Client: The target is the exodeoxyribonuclease 7 small subunit from Bacillota: MENITFEQAMNRLEEIVSALENNQISLEKSVELFQEGIQLTKLCNDKLEGIENKVAKILVDGKLEDLNLEE

The starting design is an 81-residue minibinder: SSRERLAIASIALMALIPRLIELADRLIERAREEDDDDGDDVIEELEKMKEGYEDMLEEVYGRVDDVFEAIIEEIKEEARQ

Predicted structure:
Amino acid sequence: MENITFEQAMNRLEEIVSALENNQISLEKSVELFQEGIQLTKLCNDKLEGIENKVAKILVDGKLEDLNLEE
Amino acid sequence: SSRERLAIASIALMALIPRLIELADRLIERAREEDDDDGDDVIEELEKMKEGYEDMLEEVYGRVDDVFEAIIEEIKEEARQ
Repeated sequence: MENITFEQAMNRLEEIVSALENNQISLEKSVELFQEGIQLTKLCNDKLEGIENKVAKILVDGKLEDLNLEE
Repeated sequence: SSRERLAIASIALMALIPRLIELADRLIERAREEDDDDGDDVIEELEKMKEGYEDMLEEVYGRVDDVFEAIIEEIKEEARQ
């Protein structure tokens, strides 16, 4: 699922959690939502890892990117 | 800033993962109670996914800790100036 943003993934994940907390859906549907939730959580985590690496690289390399990010 | 956005996003994810871990436990209990032959395979799959969530939670905790340490150092550096 490489074509959605972090915000879109987090919004869907929140929907999934809310649906699962409801307890009105079948076990089969609950498993499906839980499986989708794992994929979305992994996608969110991978995106955060990528952003963290870019931020760390900017701090180490210094000055070329600092102005663009802070403006 | 980028660090503040990273911290906020990491905290949001850190808040959701424990809820998913709790929901996995609830689904495991439901699968055991439904007395279904397919339930054992579902339980095993849910337990593996729960472990995946727990591993990811540790990664996010480490990331949040690193980001907060970096923010604290920025504040200390500004106070020295």

How does it sit?

Consultant: Its two helices lie along a largely helical target. The first lays mostly nonpolar side chains against target residues including Val17, Phe34 and Leu48. The second sets Met49, Tyr53 and Met56 against the target stretch from Phe34 to Lys42. All structures and outcomes here are computed, with no affinity measured.

Client: Each round mutates the current lead, initially this binder. What about alanine 24 to asparagine, arginine 30 to tryptophan and glutamate 34 to valine?

Consultant: Ala24 rests on target Phe34, Arg30 hydrogen-bonds to the target's Ile25 backbone, and Glu34 grazes its Leu27. The modelled interface deteriorates. No reliable pose emerges, so the cause stays open.

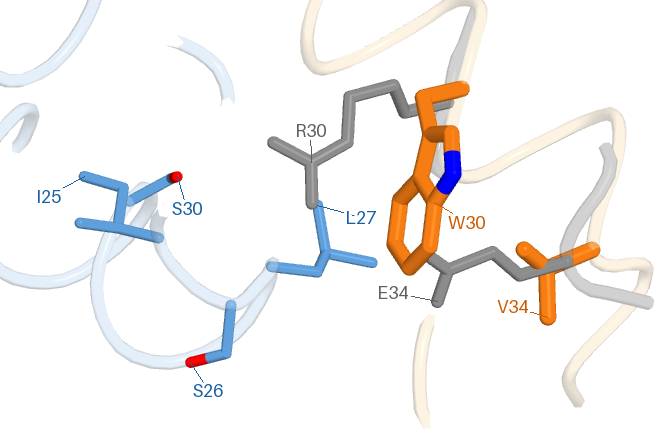
Arginine 30 to tryptophan and glutamate 34 to valine, overlaid on the starting pose near target Ile25 and Leu27, with old side chains gray, new ones orange and target residues blue. The close-ups each come from a single predicted structure, whose polar contacts are dashed; the discussion ignores those that don't recur across predictions.

Client: And glutamate 74 to glutamine?

Consultant: Glu74 has no lasting target contact. The modelled interface is essentially unchanged, and the lead stays. Glutamine makes none either, so this charge probably matters little.

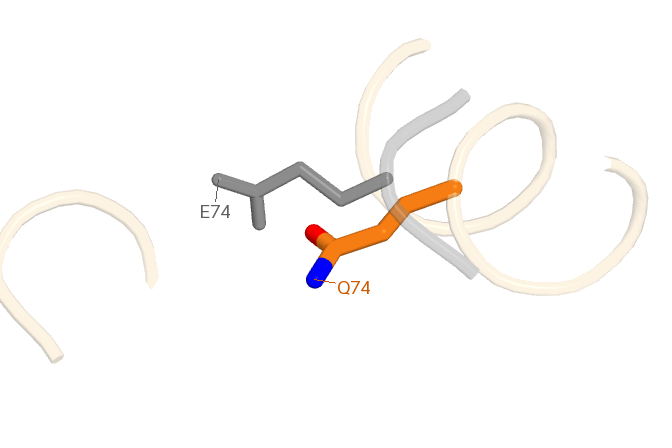
Glutamate 74 to glutamine, with no target residue near enough to draw.

Client: What does leucine 23 to asparagine do?

Consultant: Leu23 lies against target Val17, Leu20 and Glu21. The modelled interaction holds level, so the mutation is not kept. Asparagine touches target Leu20 and Phe34, suggesting leucine is dispensable here.

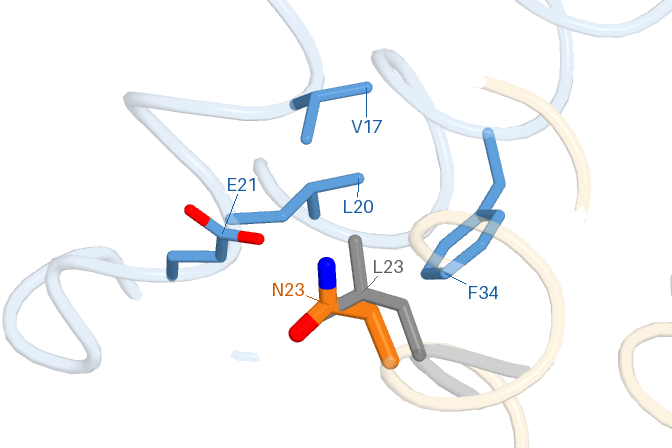
Leucine 23 to asparagine, by target Val17, Leu20, Glu21 and Phe34.

Client: Arginine 30 to tyrosine, with tyrosine 53 to tryptophan?

Consultant: Arg30 bonds to the target's Ile25 backbone. Tyr53 covers target Phe34, Gly37 and Ile38, with backbone hydrogen bonds to Phe34 and Ile38. The modelled interaction gets weaker. The pose is too uncertain to show which mutation is responsible.

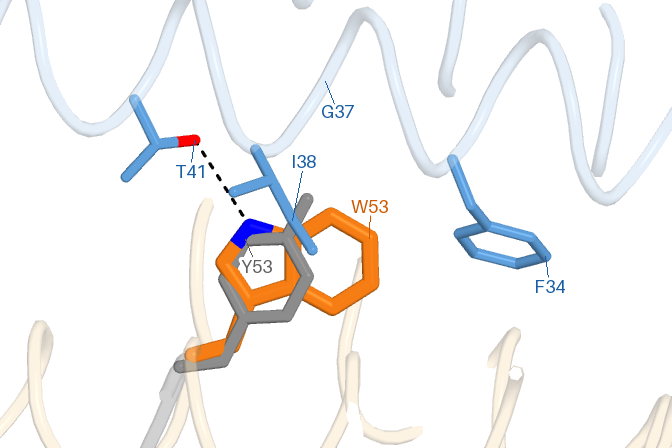
Tyrosine 53 to tryptophan, near target Phe34, Gly37 and Ile38.

Client: Suppose we change leucine 23 to alanine.

Consultant: This again replaces the side chain against target Val17, Leu20 and Glu21. The modelled interface improves, giving a new lead. Alanine only brushes target Leu20 and Phe34. Since asparagine brings no gain, smallness may be what lets the helices settle together.

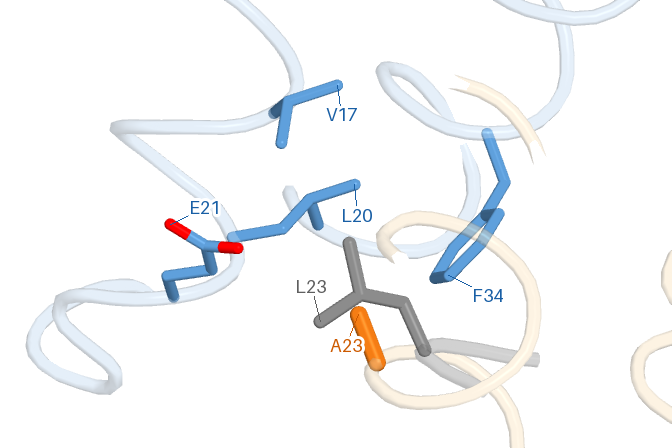
Leucine 23 to alanine, by target Val17, Leu20, Glu21 and Phe34.

Client: How about serine 10 to tryptophan?

Consultant: Ser10 scarcely reaches target Leu48. The modelled interaction gets stronger, and Trp10 is carried forward. It spreads over target Asn45, Leu48 and Glu49, probably burying surface that serine leaves open.

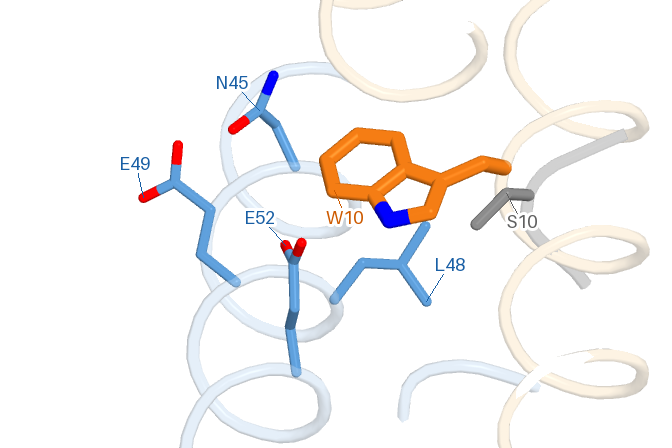
Serine 10 to tryptophan, near target Asn45, Leu48 and Glu49.

Client: Valine 42 to leucine, together with methionine 49 to isoleucine?

Consultant: Val42 skims target Val31, while Met49 meets target Val31, Phe34, Gln35 and Ile38. The modelled interface improves, so both stay. Leu42 reaches target Leu27, Glu28 and Val31, and Ile49 retains Phe34 and Gln35. Leucine's longer reach may help, though neither mutation is tested alone.

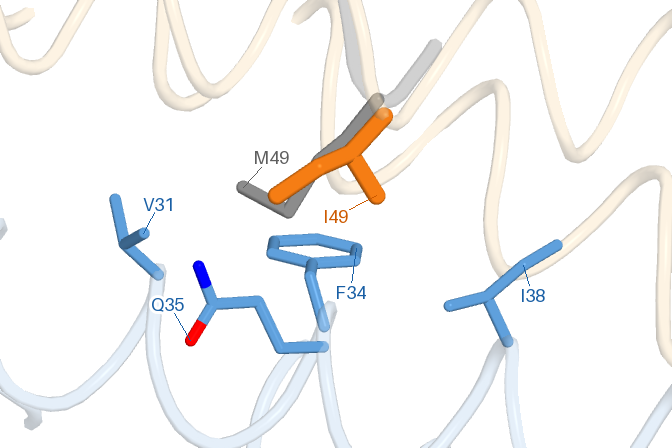
Methionine 49 to isoleucine, beside target Val31, Phe34, Gln35 and Ile38.

Client: What of tryptophan 10 to tyrosine, glutamate 45 to leucine and isoleucine 49 to histidine?

Consultant: On the target, Trp10 covers Asn45, Leu48 and Glu49, Glu45 touches Val31 and hydrogen-bonds to Gln35, and Ile49 meets Phe34 and Gln35. The modelled interaction gets weaker. Tyr10 keeps target Leu48 and bonds to Glu52, Leu45 loses the Gln35 bond, and His49 keeps isoleucine's partners. The smaller ring or the missing bond could contribute.

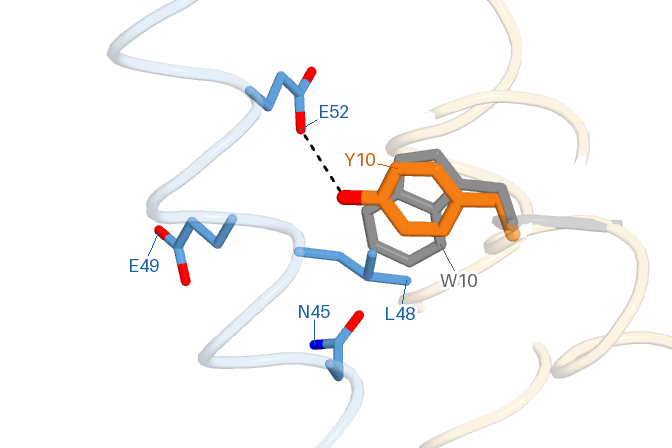
Tryptophan 10 to tyrosine, near target Asn45, Leu48, Glu49 and Glu52.

Client: Take arginine 5 to tyrosine, leucine 6 to threonine and leucine 42 to glutamine.

Consultant: Arg5 hydrogen-bonds to the target's Leu67 backbone, Leu6 touches target Ile51 and Glu52, and Leu42 sits on target Leu27, Glu28 and Val31. Here the modelled interface deteriorates. Tyr5 lacks the bond, Thr6 drops target Ile51, and Gln42 drops target Glu28. Polar replacements for the leucines plausibly suit their greasy neighbours less well.

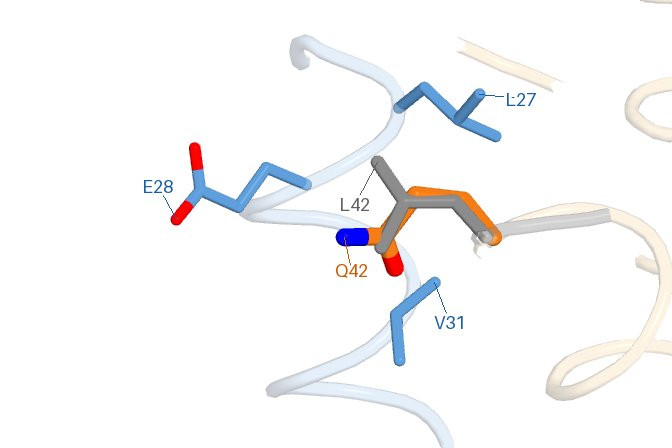
Leucine 42 to glutamine, by target Leu27, Glu28 and Val31.

Client: Glutamate 34 to serine, glycine 52 to glutamine and tyrosine 61 to arginine?

Consultant: Gly52 just grazes target Ile38, and the others have no persistent contact. The modelled interaction gets stronger, and all three join the lead. Gln52 now leans on target Ile38, as does binder Ile49, while Ser34 and Arg61 stay clear. Replacing glycine may also steady the helix, but the credit cannot be divided.

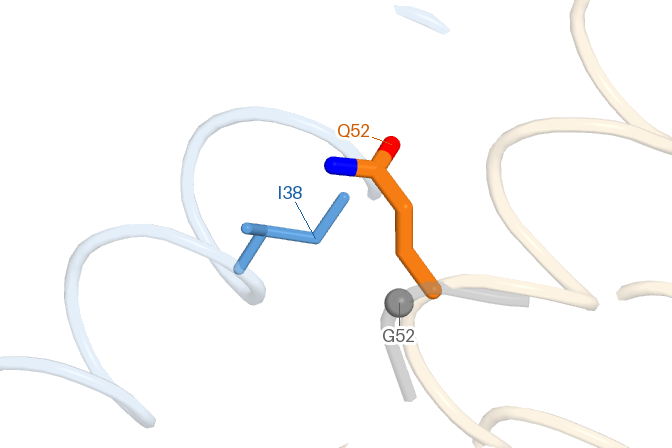
Glycine 52 to glutamine, next to target Ile38.

Client: What happens with glutamate 45 to tryptophan and methionine 56 to threonine?

Consultant: Glu45 bonds to target Gln35, and Met56 spans target Ile38, Thr41 and Lys42. The modelled interface deteriorates sharply. Trp45 touches target Val31, Phe34 and Gln35 without the bond, and Thr56 reaches only Thr41. Added bulk apparently cannot make up for those losses.

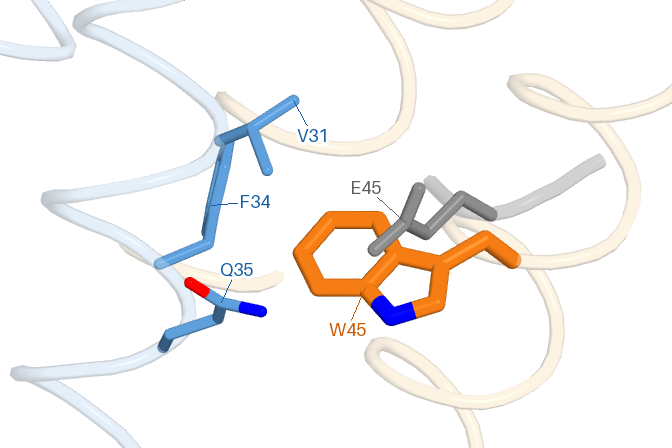
Glutamate 45 to tryptophan, beside target Val31, Phe34 and Gln35.

Client: Arginine 5 to phenylalanine, leucine 20 to glutamine and arginine 26 to tyrosine?

Consultant: Arg5 bonds to the target's Leu67 backbone, Leu20 contacts target Val17 and Phe34, and Arg26 brushes target Glu21. The modelled interaction gets much weaker. Phe5 trades its bond for contact with target Leu69, Tyr26 meets target Asn23, and Gln20 loses target Phe34. A polar amide in that hydrophobic patch is one likely cost.

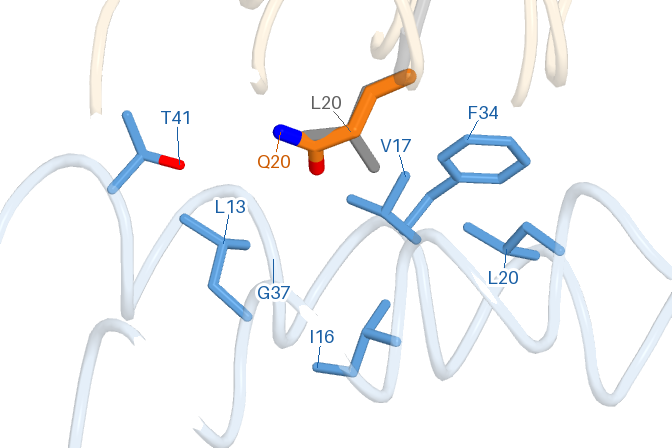
Leucine 20 to glutamine, among target residues including Val17 and Phe34.

Client: And arginine 19 to tyrosine alone?

Consultant: Arg19 lies on target Val17 and forms a salt bridge with target Glu21. The modelled interface deteriorates markedly. Tyrosine keeps Val17 but cannot supply the positive charge, which points to the salt bridge as important.

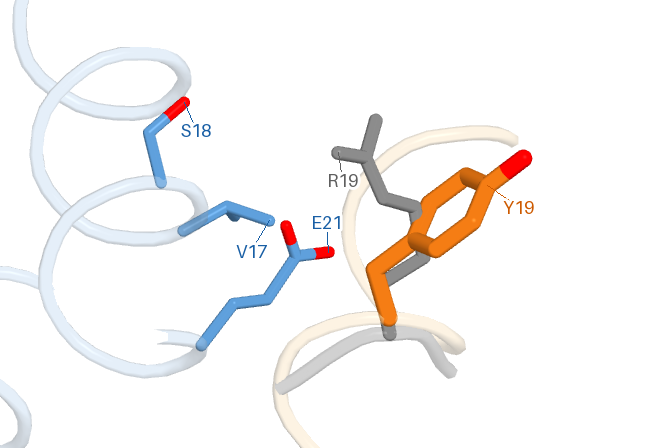
Arginine 19 to tyrosine, near target Val17, Ser18 and Glu21.

Client: Consider leucine 6 to lysine, glycine 39 to histidine and isoleucine 49 to threonine.

Consultant: On the target, Leu6 meets Ile51 and Glu52, Gly39 skims Leu27, and Ile49 touches Phe34, Gln35 and Ile38. The modelled interaction gets weaker. Lys6 only grazes target Ile51 and Val55, His39 still skims Leu27, and Thr49 adds a hydrogen bond to Gln35. Reduced hydrophobic packing may outweigh that bond.

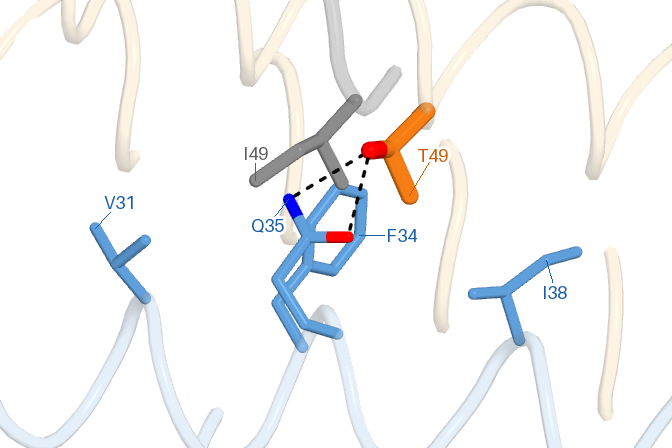
Isoleucine 49 to threonine, beside target Phe34, Gln35 and Ile38.

Client: Leucine 20 to valine, with tyrosine 53 to tryptophan?

Consultant: Leu20 touches target Val17 and Phe34, and Tyr53 covers target Phe34, Gly37 and Ile38 with its backbone bonds. The modelled interface holds steady, and neither is adopted. Both replacements keep their packing partners, and Trp53 still bonds to the Phe34 backbone. Similar chemistry seems acceptable, at least in this pairing.

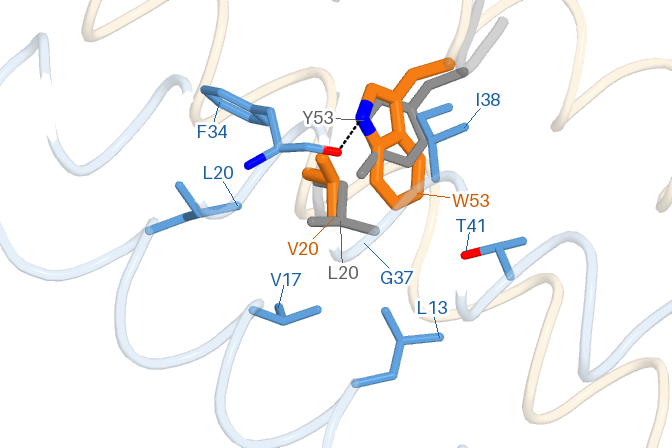
Tyrosine 53 to tryptophan and leucine 20 to valine, around target Val17, Phe34 and Ile38.

Client: What about leucine 6 to valine and tyrosine 53 to isoleucine?

Consultant: Leu6 rests on target Ile51 and Glu52, while Tyr53 packs and bonds at target Phe34 and Ile38. The modelled interaction gets far weaker. Val6 loses target Ile51, and Ile53 loses target Gly37 and the backbone bonds. Unlike tyrosine or tryptophan, isoleucine has no ring or side-chain donor, which may explain part of the drop.

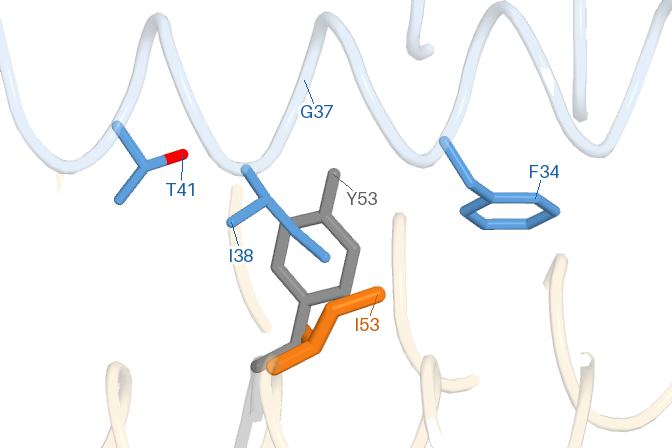
Tyrosine 53 to isoleucine, near target Phe34, Gly37 and Ile38.

Client: Alanine 9 to leucine, plus alanine 70 to lysine?

Consultant: Ala9 touches target Phe6 and Leu48, and Ala70 has no regular partner. The modelled interface improves, making this the current lead. Leu9 meets the same residues with more bulk, while Lys70 and binder Arg3 form salt bridges with target Glu52. Fuller packing and charge pairing could both contribute.

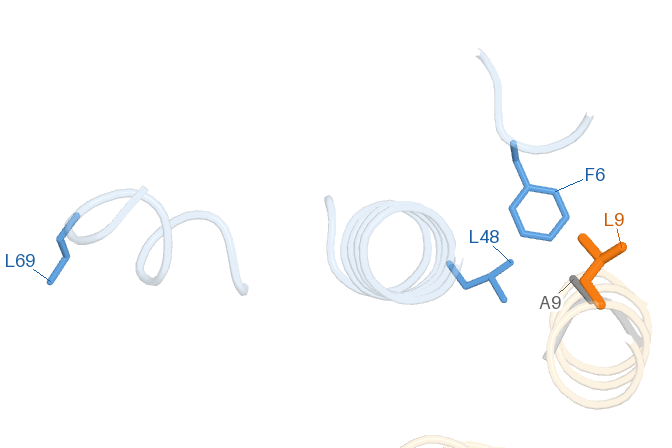
Alanine 9 to leucine, by target Phe6, Leu48 and Leu69.

Client: Alanine 24 to glutamate and leucine 42 to histidine?

Consultant: Ala24 sits on target Phe34, and Leu42 on target Leu27, Glu28 and Val31. The modelled interface deteriorates. Glu24 puts a charge against the Phe34 ring, and His42 loses target Val31. Both probably fit these nonpolar surfaces poorly.

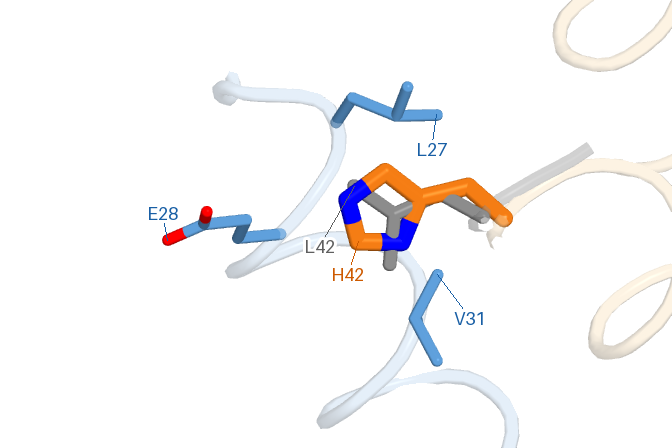
Leucine 42 to histidine, by target Leu27, Glu28 and Val31.

Client: And leucine 27 to alanine?

Consultant: Binder Leu27 lies against the target's own Leu27. The modelled interaction stays about the same, so leucine remains. Alanine barely reaches target Leu27 and Phe34, but binder Arg30 moves against that leucine, perhaps compensating.

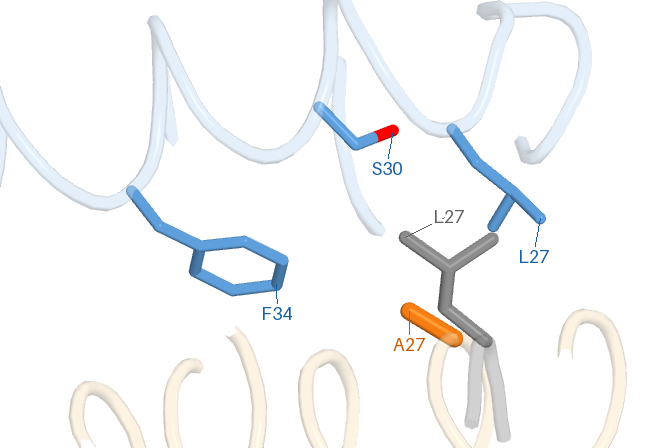
Leucine 27 to alanine, near target Leu27, Ser30 and Phe34.

Client: Which design comes out best overall?

Consultant: The lead that gains Leu9 and Lys70, which also carries Trp10, Ala23, Ser34, Leu42, Ile49, Gln52 and Arg61. Its modelled interface is confidently predicted and greatly improved over the start. Its sequence is: SSRERLAILWIALMALIPRLIEAADRLIERARESDDDDGDDLIEELEKIKEQYEDMLEEVRGRVDDVFEKIIEEIKEEARQ

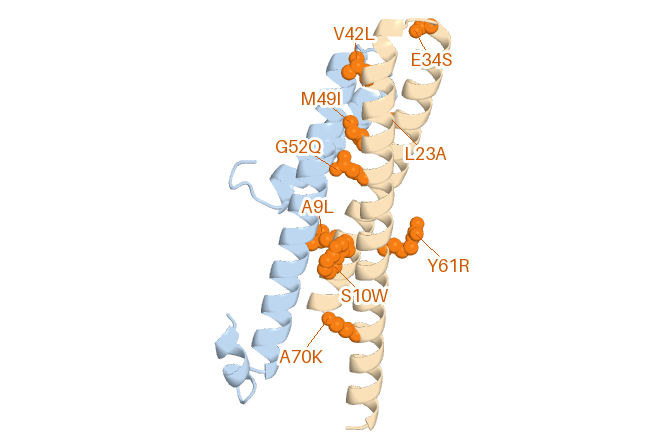
The final complex, with the target pale blue, the binder pale orange and side chains that differ from the start as orange spheres.

Client: So what does this target want from a binder?

Consultant: The predictions favor hydrophobic cover along its helices, supported by well-placed polar partners. Single mutations give the clearest evidence: a large ring at binder position 10 over target Leu48, a small residue at 23, and arginine at 19 facing target Glu21.

Grouped mutations suggest, less firmly, nonpolar side chains at binder positions 6, 9, 20, 42, 49 and 56, and an aromatic hydrogen-bond donor at 53 over target Phe34 to Ile38. They also favor binder Glu45 for target Gln35, and positive charge near target Glu52.

The predictions argue against polar or charged replacements at binder positions 20 and 24 beside target Phe34, against shortening Leu6 or Met56, and against trading a salt bridge or hydrogen bond for bulk alone.